Designing a minibinder against a Roadblock/LAMTOR2 domain protein

The target was a Roadblock/LAMTOR2 domain-containing protein from unclassified Chloroflexota.

Target sequence: MKEVQRIIRELGASEGFSTVVLTDASGLPMATSEDFEAAQALAAIVAEVLRVAQRAGERLDMTDLTEIMLLSQDAQRGVLYRQFQAGERHLVLAMVIQPNHAYWQATSQIIQQIQQLLWK

Starting binder sequence: MSEELEKELEEIRKRFLKAKSELLKAIRKYAENPTEETRKEVAEAAKKFSKVFREAAELYEKIFDQ

Modelled complex:
């Protein structure tokens, strides 16, 4: 977990990211970036975001949706929720991002690192 | 993870969900009837939620700081 906290804080300090929190499916925080108030806001709606994704997937006859992006009106800021499994844990990485920045590869790499650390 | 830490995590999850539910309820009440009273209720619920949020994060630090 010390390593997981370091990974989350480093991602939050990376260009194109600002607030990052790792939660379980209910939004219970496991690690956060330095911006605690913004992390609280992201975590507060995790369960609702996941519920919307599940209902949308059912309506569209799709498998589980893993990524939900909320964009500001001017598209200068985005809020990204990515759900994943780490062993038996259903986890969510929630973050504030710049949508025009290359975020996919960085977040996927972080998720893989978390999965490796928590697999046991 | 020890049985004691698992119990602590389960307890804090219950408190977190309750505090979150109360915050969302207060926000809805304010949205339906925006007064100084309902605004203060949101602020109070947000304060309680913030406390449980911090406690949860600290508990996870203990769990994995072995």

All structures and binding effects described here came from computation, and only experiments could confirm them.

1. The combination of F16M, R54K and F64K was predicted to weaken binding. In the starting binder, Phe16 lay against the target's Gly27–Leu28–Pro29 loop, Arg54 against target Phe36, and Phe64 against target Met1. The variant could not be placed reliably on the target, so its new contacts were unknown. Removing two aromatic rings may have cost hydrophobic packing. The starting design remained the parent, the design on which the next variant was built.

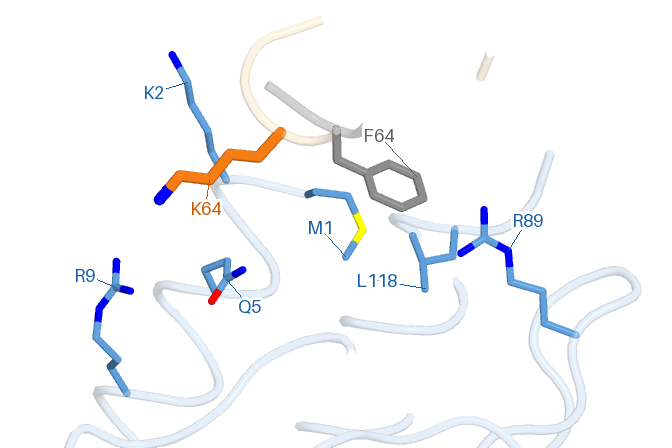
The F64K substitution, with the old side chain in gray, the new one in orange, and target residues including Met1, Arg89 and Leu118 in blue. In every panel, a dashed line is a polar contact in that particular model; the text counts only contacts that most of the models share.

2. R54L with Y60H left predicted binding about the same. The binder's Leu54 rested on target Phe36 as the arginine had, suggesting that this contact did not need a charge. Binder His60 kept the tyrosine's contacts with target Leu28 and Met30, and traded packing against Pro29 for a hydrogen bond to its backbone. Neither substitution was kept.

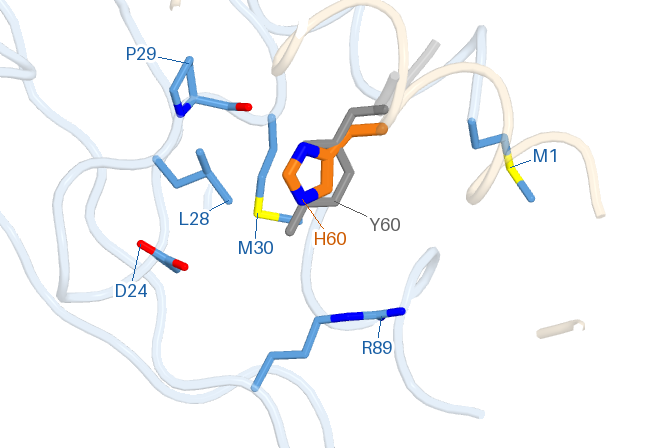
Y60H on the binder, shown with target Asp24, Leu28, Pro29 and Met30.

3. A variant carrying F16L and S50A underperformed the parent in silico. It gave up the ring that covered the target's Gly27–Pro29 loop and the hydroxyl that hydrogen-bonded to target Gln40. Either loss could have mattered, but no dependable model of the complex emerged, and the variant was dropped.

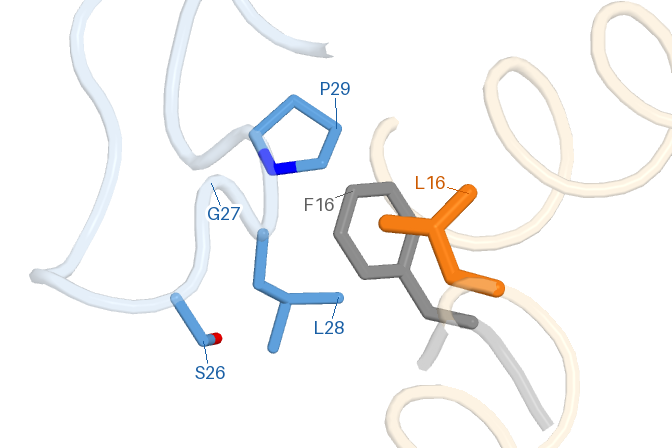
F16L beside the target loop from Ser26 to Pro29.

4. Together, L9G, R13Y and F16L were predicted to impair binding. In the parent, Leu9 only grazed target Leu28, whereas Arg13 formed a salt bridge with target Asp24 and Phe16 covered the adjoining loop. The variant's binding mode was uncertain. Tyrosine lacks the positive charge, leucine offers less surface than phenylalanine, and glycine tends to destabilize helices, so any of the three might have contributed. The parent was retained.

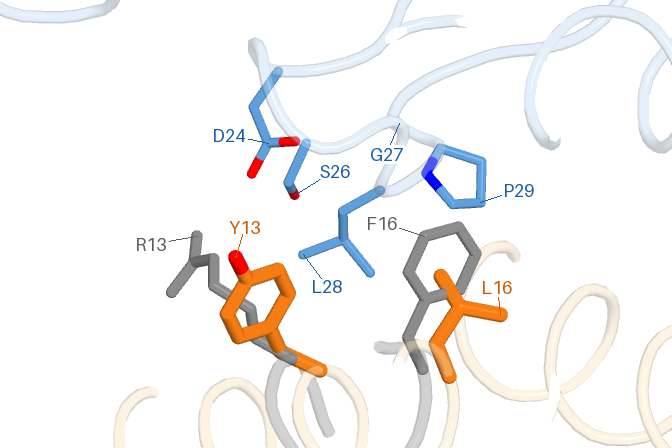
F16L and R13Y, with target Asp24 and the Ser26–Pro29 loop.

5. The single substitution A57L produced a large predicted gain. On the binder's second helix, Ala57 had reached only target Phe36. Leucine kept that contact and extended to the target's Pro29 and its strand residues Met30, Ala31 and Thr32, while binder Phe53 lost touch with Thr32. The larger hydrophobic side chain probably filled space that alanine had left empty. This variant became the parent.

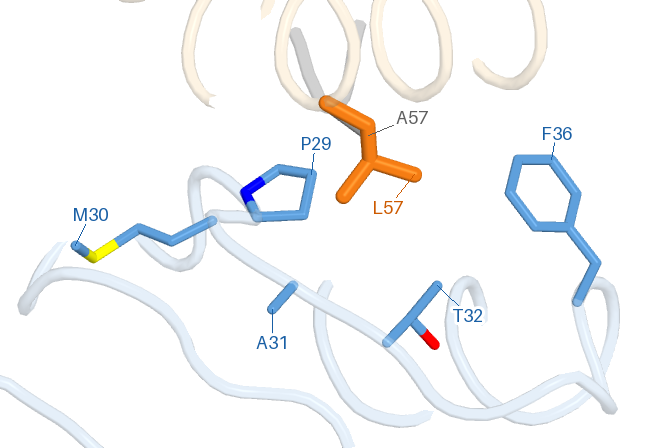
A57L among target Pro29, Met30, Ala31, Thr32 and Phe36.

6. Pairing R13V with F49L was predicted to weaken binding greatly. The binder's Val13 could not form the salt bridge to target Asp24 and only brushed the nearby loop. Binder Leu49 made no lasting contact, where phenylalanine had lain across Gln40 and Ala44 of a target helix. New hydrogen bonds elsewhere, including one from binder Tyr60 to target Asp24, apparently did not compensate. Both substitutions were discarded.

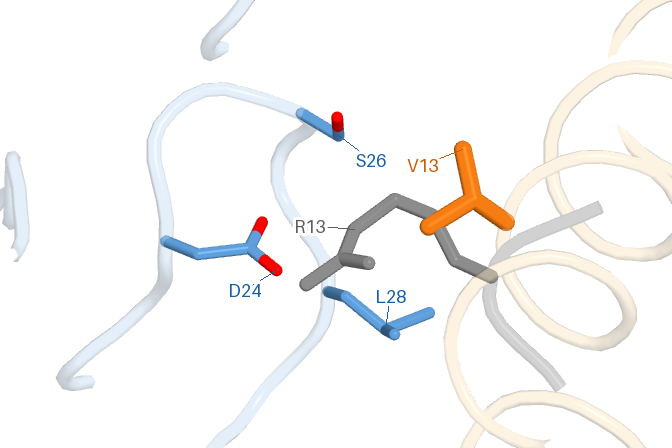
R13V next to target Asp24, Ser26 and Leu28.

7. F16Y, L17F and F49M together gave a predicted loss. The binder's Tyr16 hydrogen-bonded to the backbone of target Gly27 and Ala43 but no longer rested on Pro29. Binder Phe17 had no stable partner, where leucine had skimmed target Ser26, and binder Met49 held target Gln40 while losing Ala44. Thinner packing on the loop and helix may have outweighed the added hydrogen bonds. The parent stayed as it was.

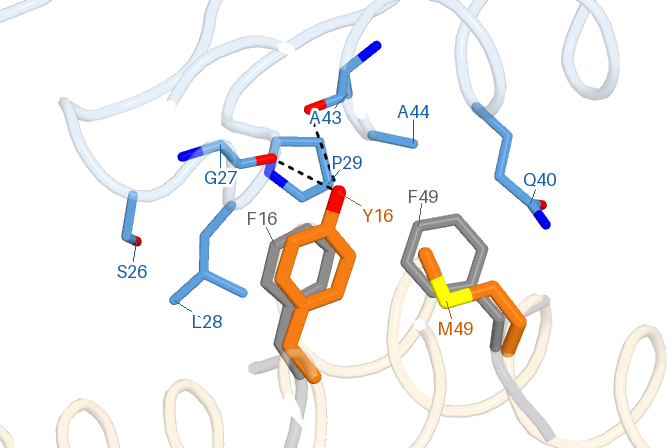
F16Y and F49M, with the target's Ser26–Pro29 loop, Gln40, Ala43 and Ala44.

8. With S50T and A56H, the design underperformed by a wide margin in silico. The parent's Ser50 hydrogen-bonded to target Gln40, and its small Ala56 sat directly against target Leu28 and Pro29. Histidine may have been too bulky for that space, and the branched threonine may have disturbed the hydrogen bond. No trustworthy bound structure was available to check either idea, and neither substitution was carried forward.

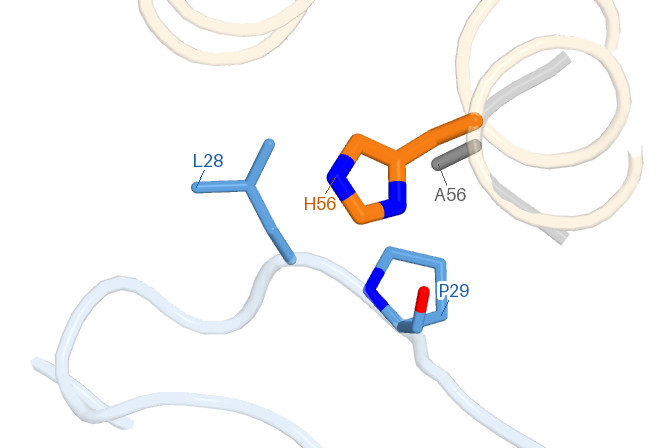
A56H facing target Leu28 and Pro29.

9. F16Y, this time with E61S, made no appreciable difference to predicted binding. The binder's Tyr16 again hydrogen-bonded to the backbone of target Gly27 and Ala43, and here it preserved the packing along Gly27–Pro29. Binder position 61 touched the target only lightly as either glutamate or serine. Tyrosine thus seemed tolerable at position 16, which shifted suspicion in variant 7 toward F49M or L17F. The parent was unchanged.

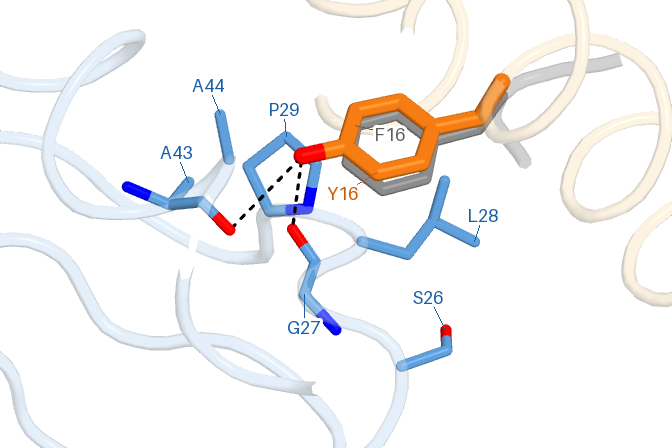
F16Y with target residues Ser26 to Pro29, Ala43 and Ala44.

10. A predicted loss followed from F16R and K20L. The binder's Arg16 hydrogen-bonded to the backbone of target Ser26, Ala43 and Ala44, but lacked the ring's contact with Pro29. Binder Leu20 still met target Ala44, although it could not reproduce the lysine's salt bridge to Glu48, and binder Phe53 lost contact with target Phe36 and Ala43. The new hydrogen bonds seemed a poor exchange for the lost packing and charge pairing, and the variant was set aside.

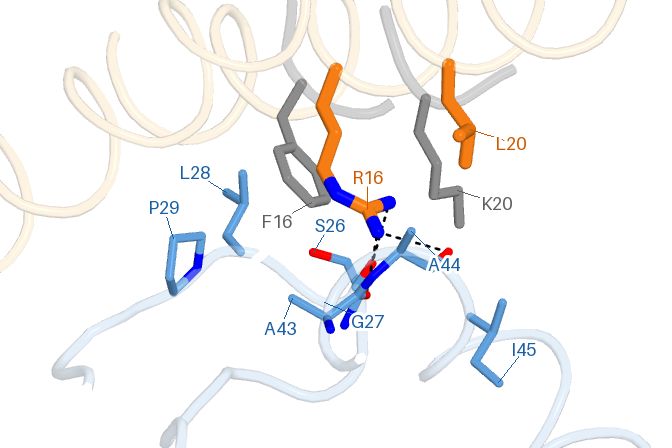
F16R and K20L, with the target's Ser26–Pro29 loop and Ala43–Ile45 helical segment.

11. I12V combined with F49H was predicted to impair binding severely. Binder position 12 made only glancing contact with target Leu28 before and after. At binder position 49, histidine stayed on target Gln40 but lost Ala44, as methionine had. A smaller, more polar ring was probably a poor match for the alanine's methyl group, although F49H was not tested alone. The pair was not kept.

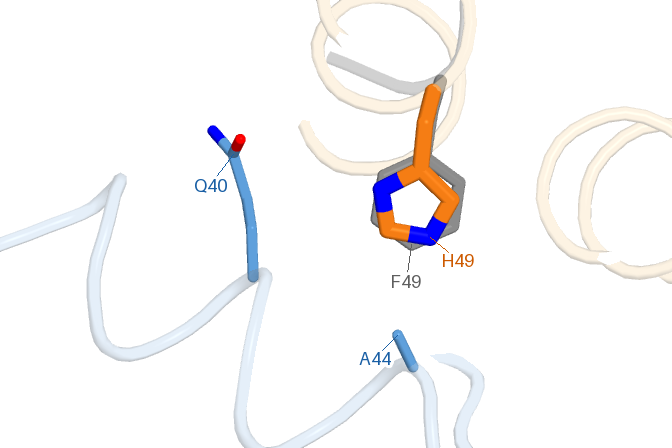
F49H opposite target Gln40 and Ala44.

12. I12V combined with L24F outperformed the parent in silico. The binder's Val12 remained marginal to the interface, while its Phe24 settled against target Ala44, which leucine had scarcely reached. Binder Arg13 moved its packing from target Leu28 to Ser26 and hydrogen-bonded there, and binder Lys20 gained a hydrogen bond to the backbone of target Ala44. Better coverage of Ala44 was a plausible cause, though the two substitutions were not separated. The result also pointed to F49H as the likelier problem in variant 11. Both I12V and L24F joined A57L in the new parent.

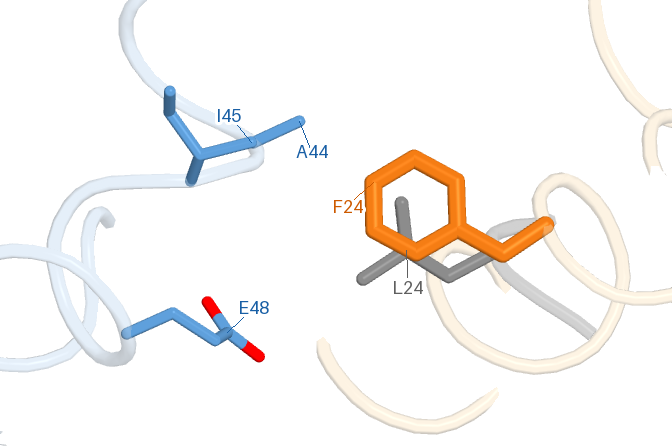
L24F near target Ala44, Ile45 and Glu48.

13. R13Q, S50V and E61M brought a large predicted loss. The binder's Gln13 still hydrogen-bonded to target Asp24 but, being neutral, formed no salt bridge. Binder Val50 had no hydroxyl to offer target Gln40. Binder Met61 added packing against target Met1, Lys2 and Gln5, which apparently could not offset the loss of those polar interactions. None of the three was retained.

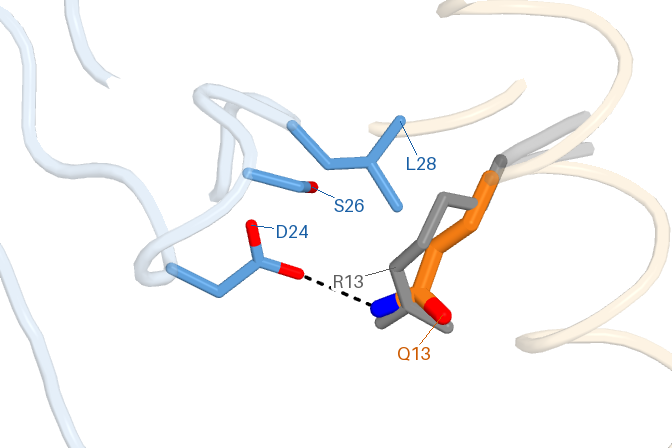
R13Q alongside target Asp24, Ser26 and Leu28.

14. The variant with R13K and E61D performed about as well as the parent in silico. The binder's Lys13 kept the salt bridge to target Asp24, though not the hydrogen bond to Ser26, and its Asp61 gained a hydrogen bond to target Gln5. Set beside the tyrosine, valine and glutamine variants, this suggested that positive charge was the useful feature at position 13. Binder Lys20 lost its salt bridge to target Glu48, so that pairing may have been less important. The parent was kept.

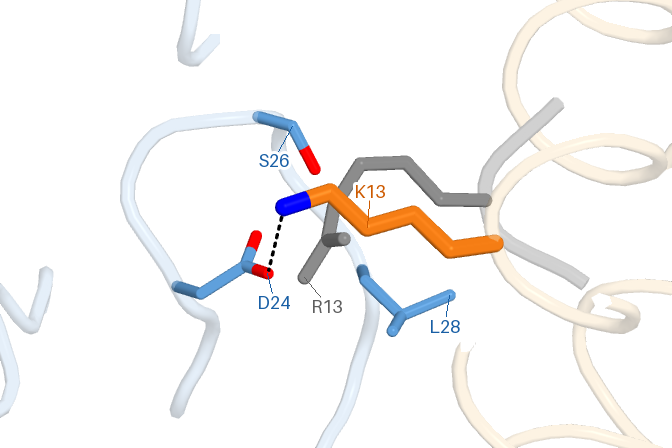
R13K shown with target Asp24, Ser26 and Leu28.

15. On its own, I27L was essentially neutral for predicted binding. Neither isoleucine nor leucine at this position on the binder's first helix made persistent contact with the target, so exchanging these similar side chains presumably changed little. The substitution was not adopted.

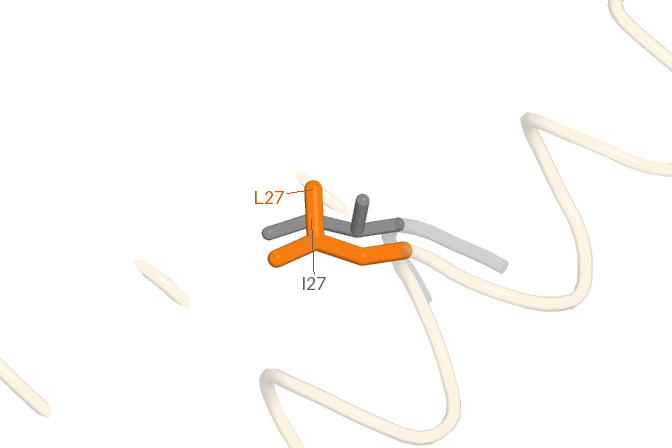
I27L on the binder, with no target residue near enough to be drawn.

16. F24M, F53H and L57W were together predicted to weaken binding sharply. In the parent, Phe24 covered target Ala44, Phe53 spanned target Pro29, Phe36, Ala39, Gln40 and Ala43, and Leu57 fitted along target Pro29–Thr32. The variant had no well-defined placement. Histidine may have been too polar for its largely hydrophobic site, or tryptophan too large for the space leucine filled, and the loss of the ring at position 24 could also have contributed. All three were rejected.

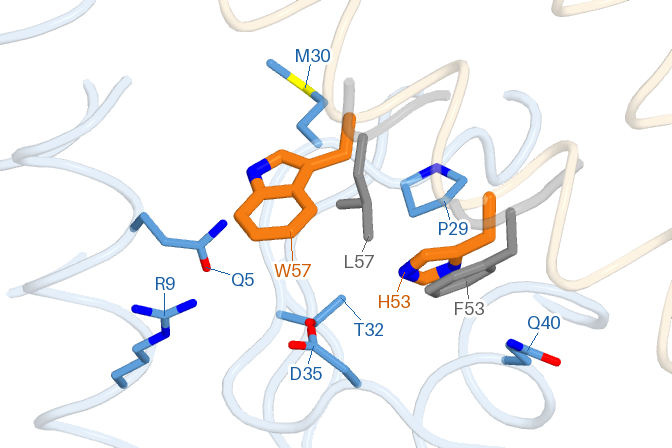
L57W and F53H, with target residues including Pro29, Met30, Thr32 and Gln40.

17. The set F16W, L17D and S21A was predicted to improve binding. The binder's Trp16 preserved the packing on target Gly27–Pro29, extended it to Ala43, and hydrogen-bonded to the backbone of Ser26. Binder Asp17 lost the leucine's faint contact with target Ser26, and binder position 21 had no consistent contact in either form. Meanwhile, binder Tyr60 shifted from target Leu28 and Pro29 toward Asp24. An indole offers both a broad face and a hydrogen-bond donor, which could explain the gain, but effects from the other two substitutions could not be excluded. All three were kept.

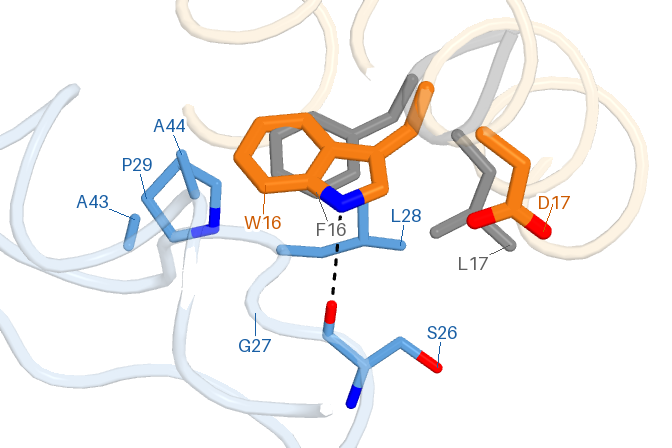
F16W and L17D, with the target's Ser26–Pro29 loop, Ala43 and Ala44.

Variant 17 was the best design overall. It carried I12V, F16W, L17D, S21A, L24F and A57L, far outperformed the starting binder in silico, and had a confidently modelled interface.

Final binder sequence: MSEELEKELEEVRKRWDKAKAELFKAIRKYAENPTEETRKEVAEAAKKFSKVFREALELYEKIFDQ

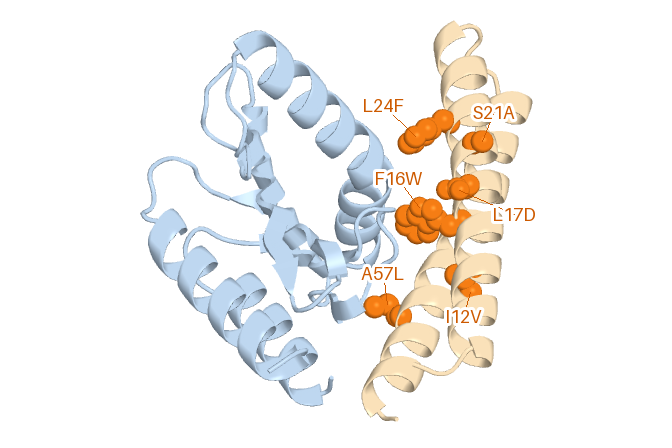
The whole final complex, with the target in pale blue, the binder in pale orange, and side chains that differ from the start as orange spheres.

Against this target, the predictions favored close hydrophobic coverage of its Ser26–Pro29 loop, the following strand, and the helical surface from Phe36 to Ala44. The clearest evidence was for leucine at binder position 57, against the strand. The favored binder also had an aromatic ring at position 16, tryptophan in the best design, and phenylalanines at 24, 49 and 53 along the target helix. It kept a small alanine at 56 against the loop, while its Tyr60 and Phe64 covered the region around target Met30.

Among polar contacts, the predictions favored arginine or lysine at binder position 13 to pair with target Asp24, and serine at 50 to hydrogen-bond with target Gln40. Binder Lys20 supported the interface at target Ala44 and Glu48. The predictions disfavored variants that removed the charge at 13, put a nonaromatic residue at 16, replaced Phe49 or Ser50, or introduced histidine at 53 or 56 or tryptophan at 57. Because those substitutions came in combinations, each caution remained an inference. In general, added hydrogen bonds seemed most useful when the existing hydrophobic packing was largely preserved.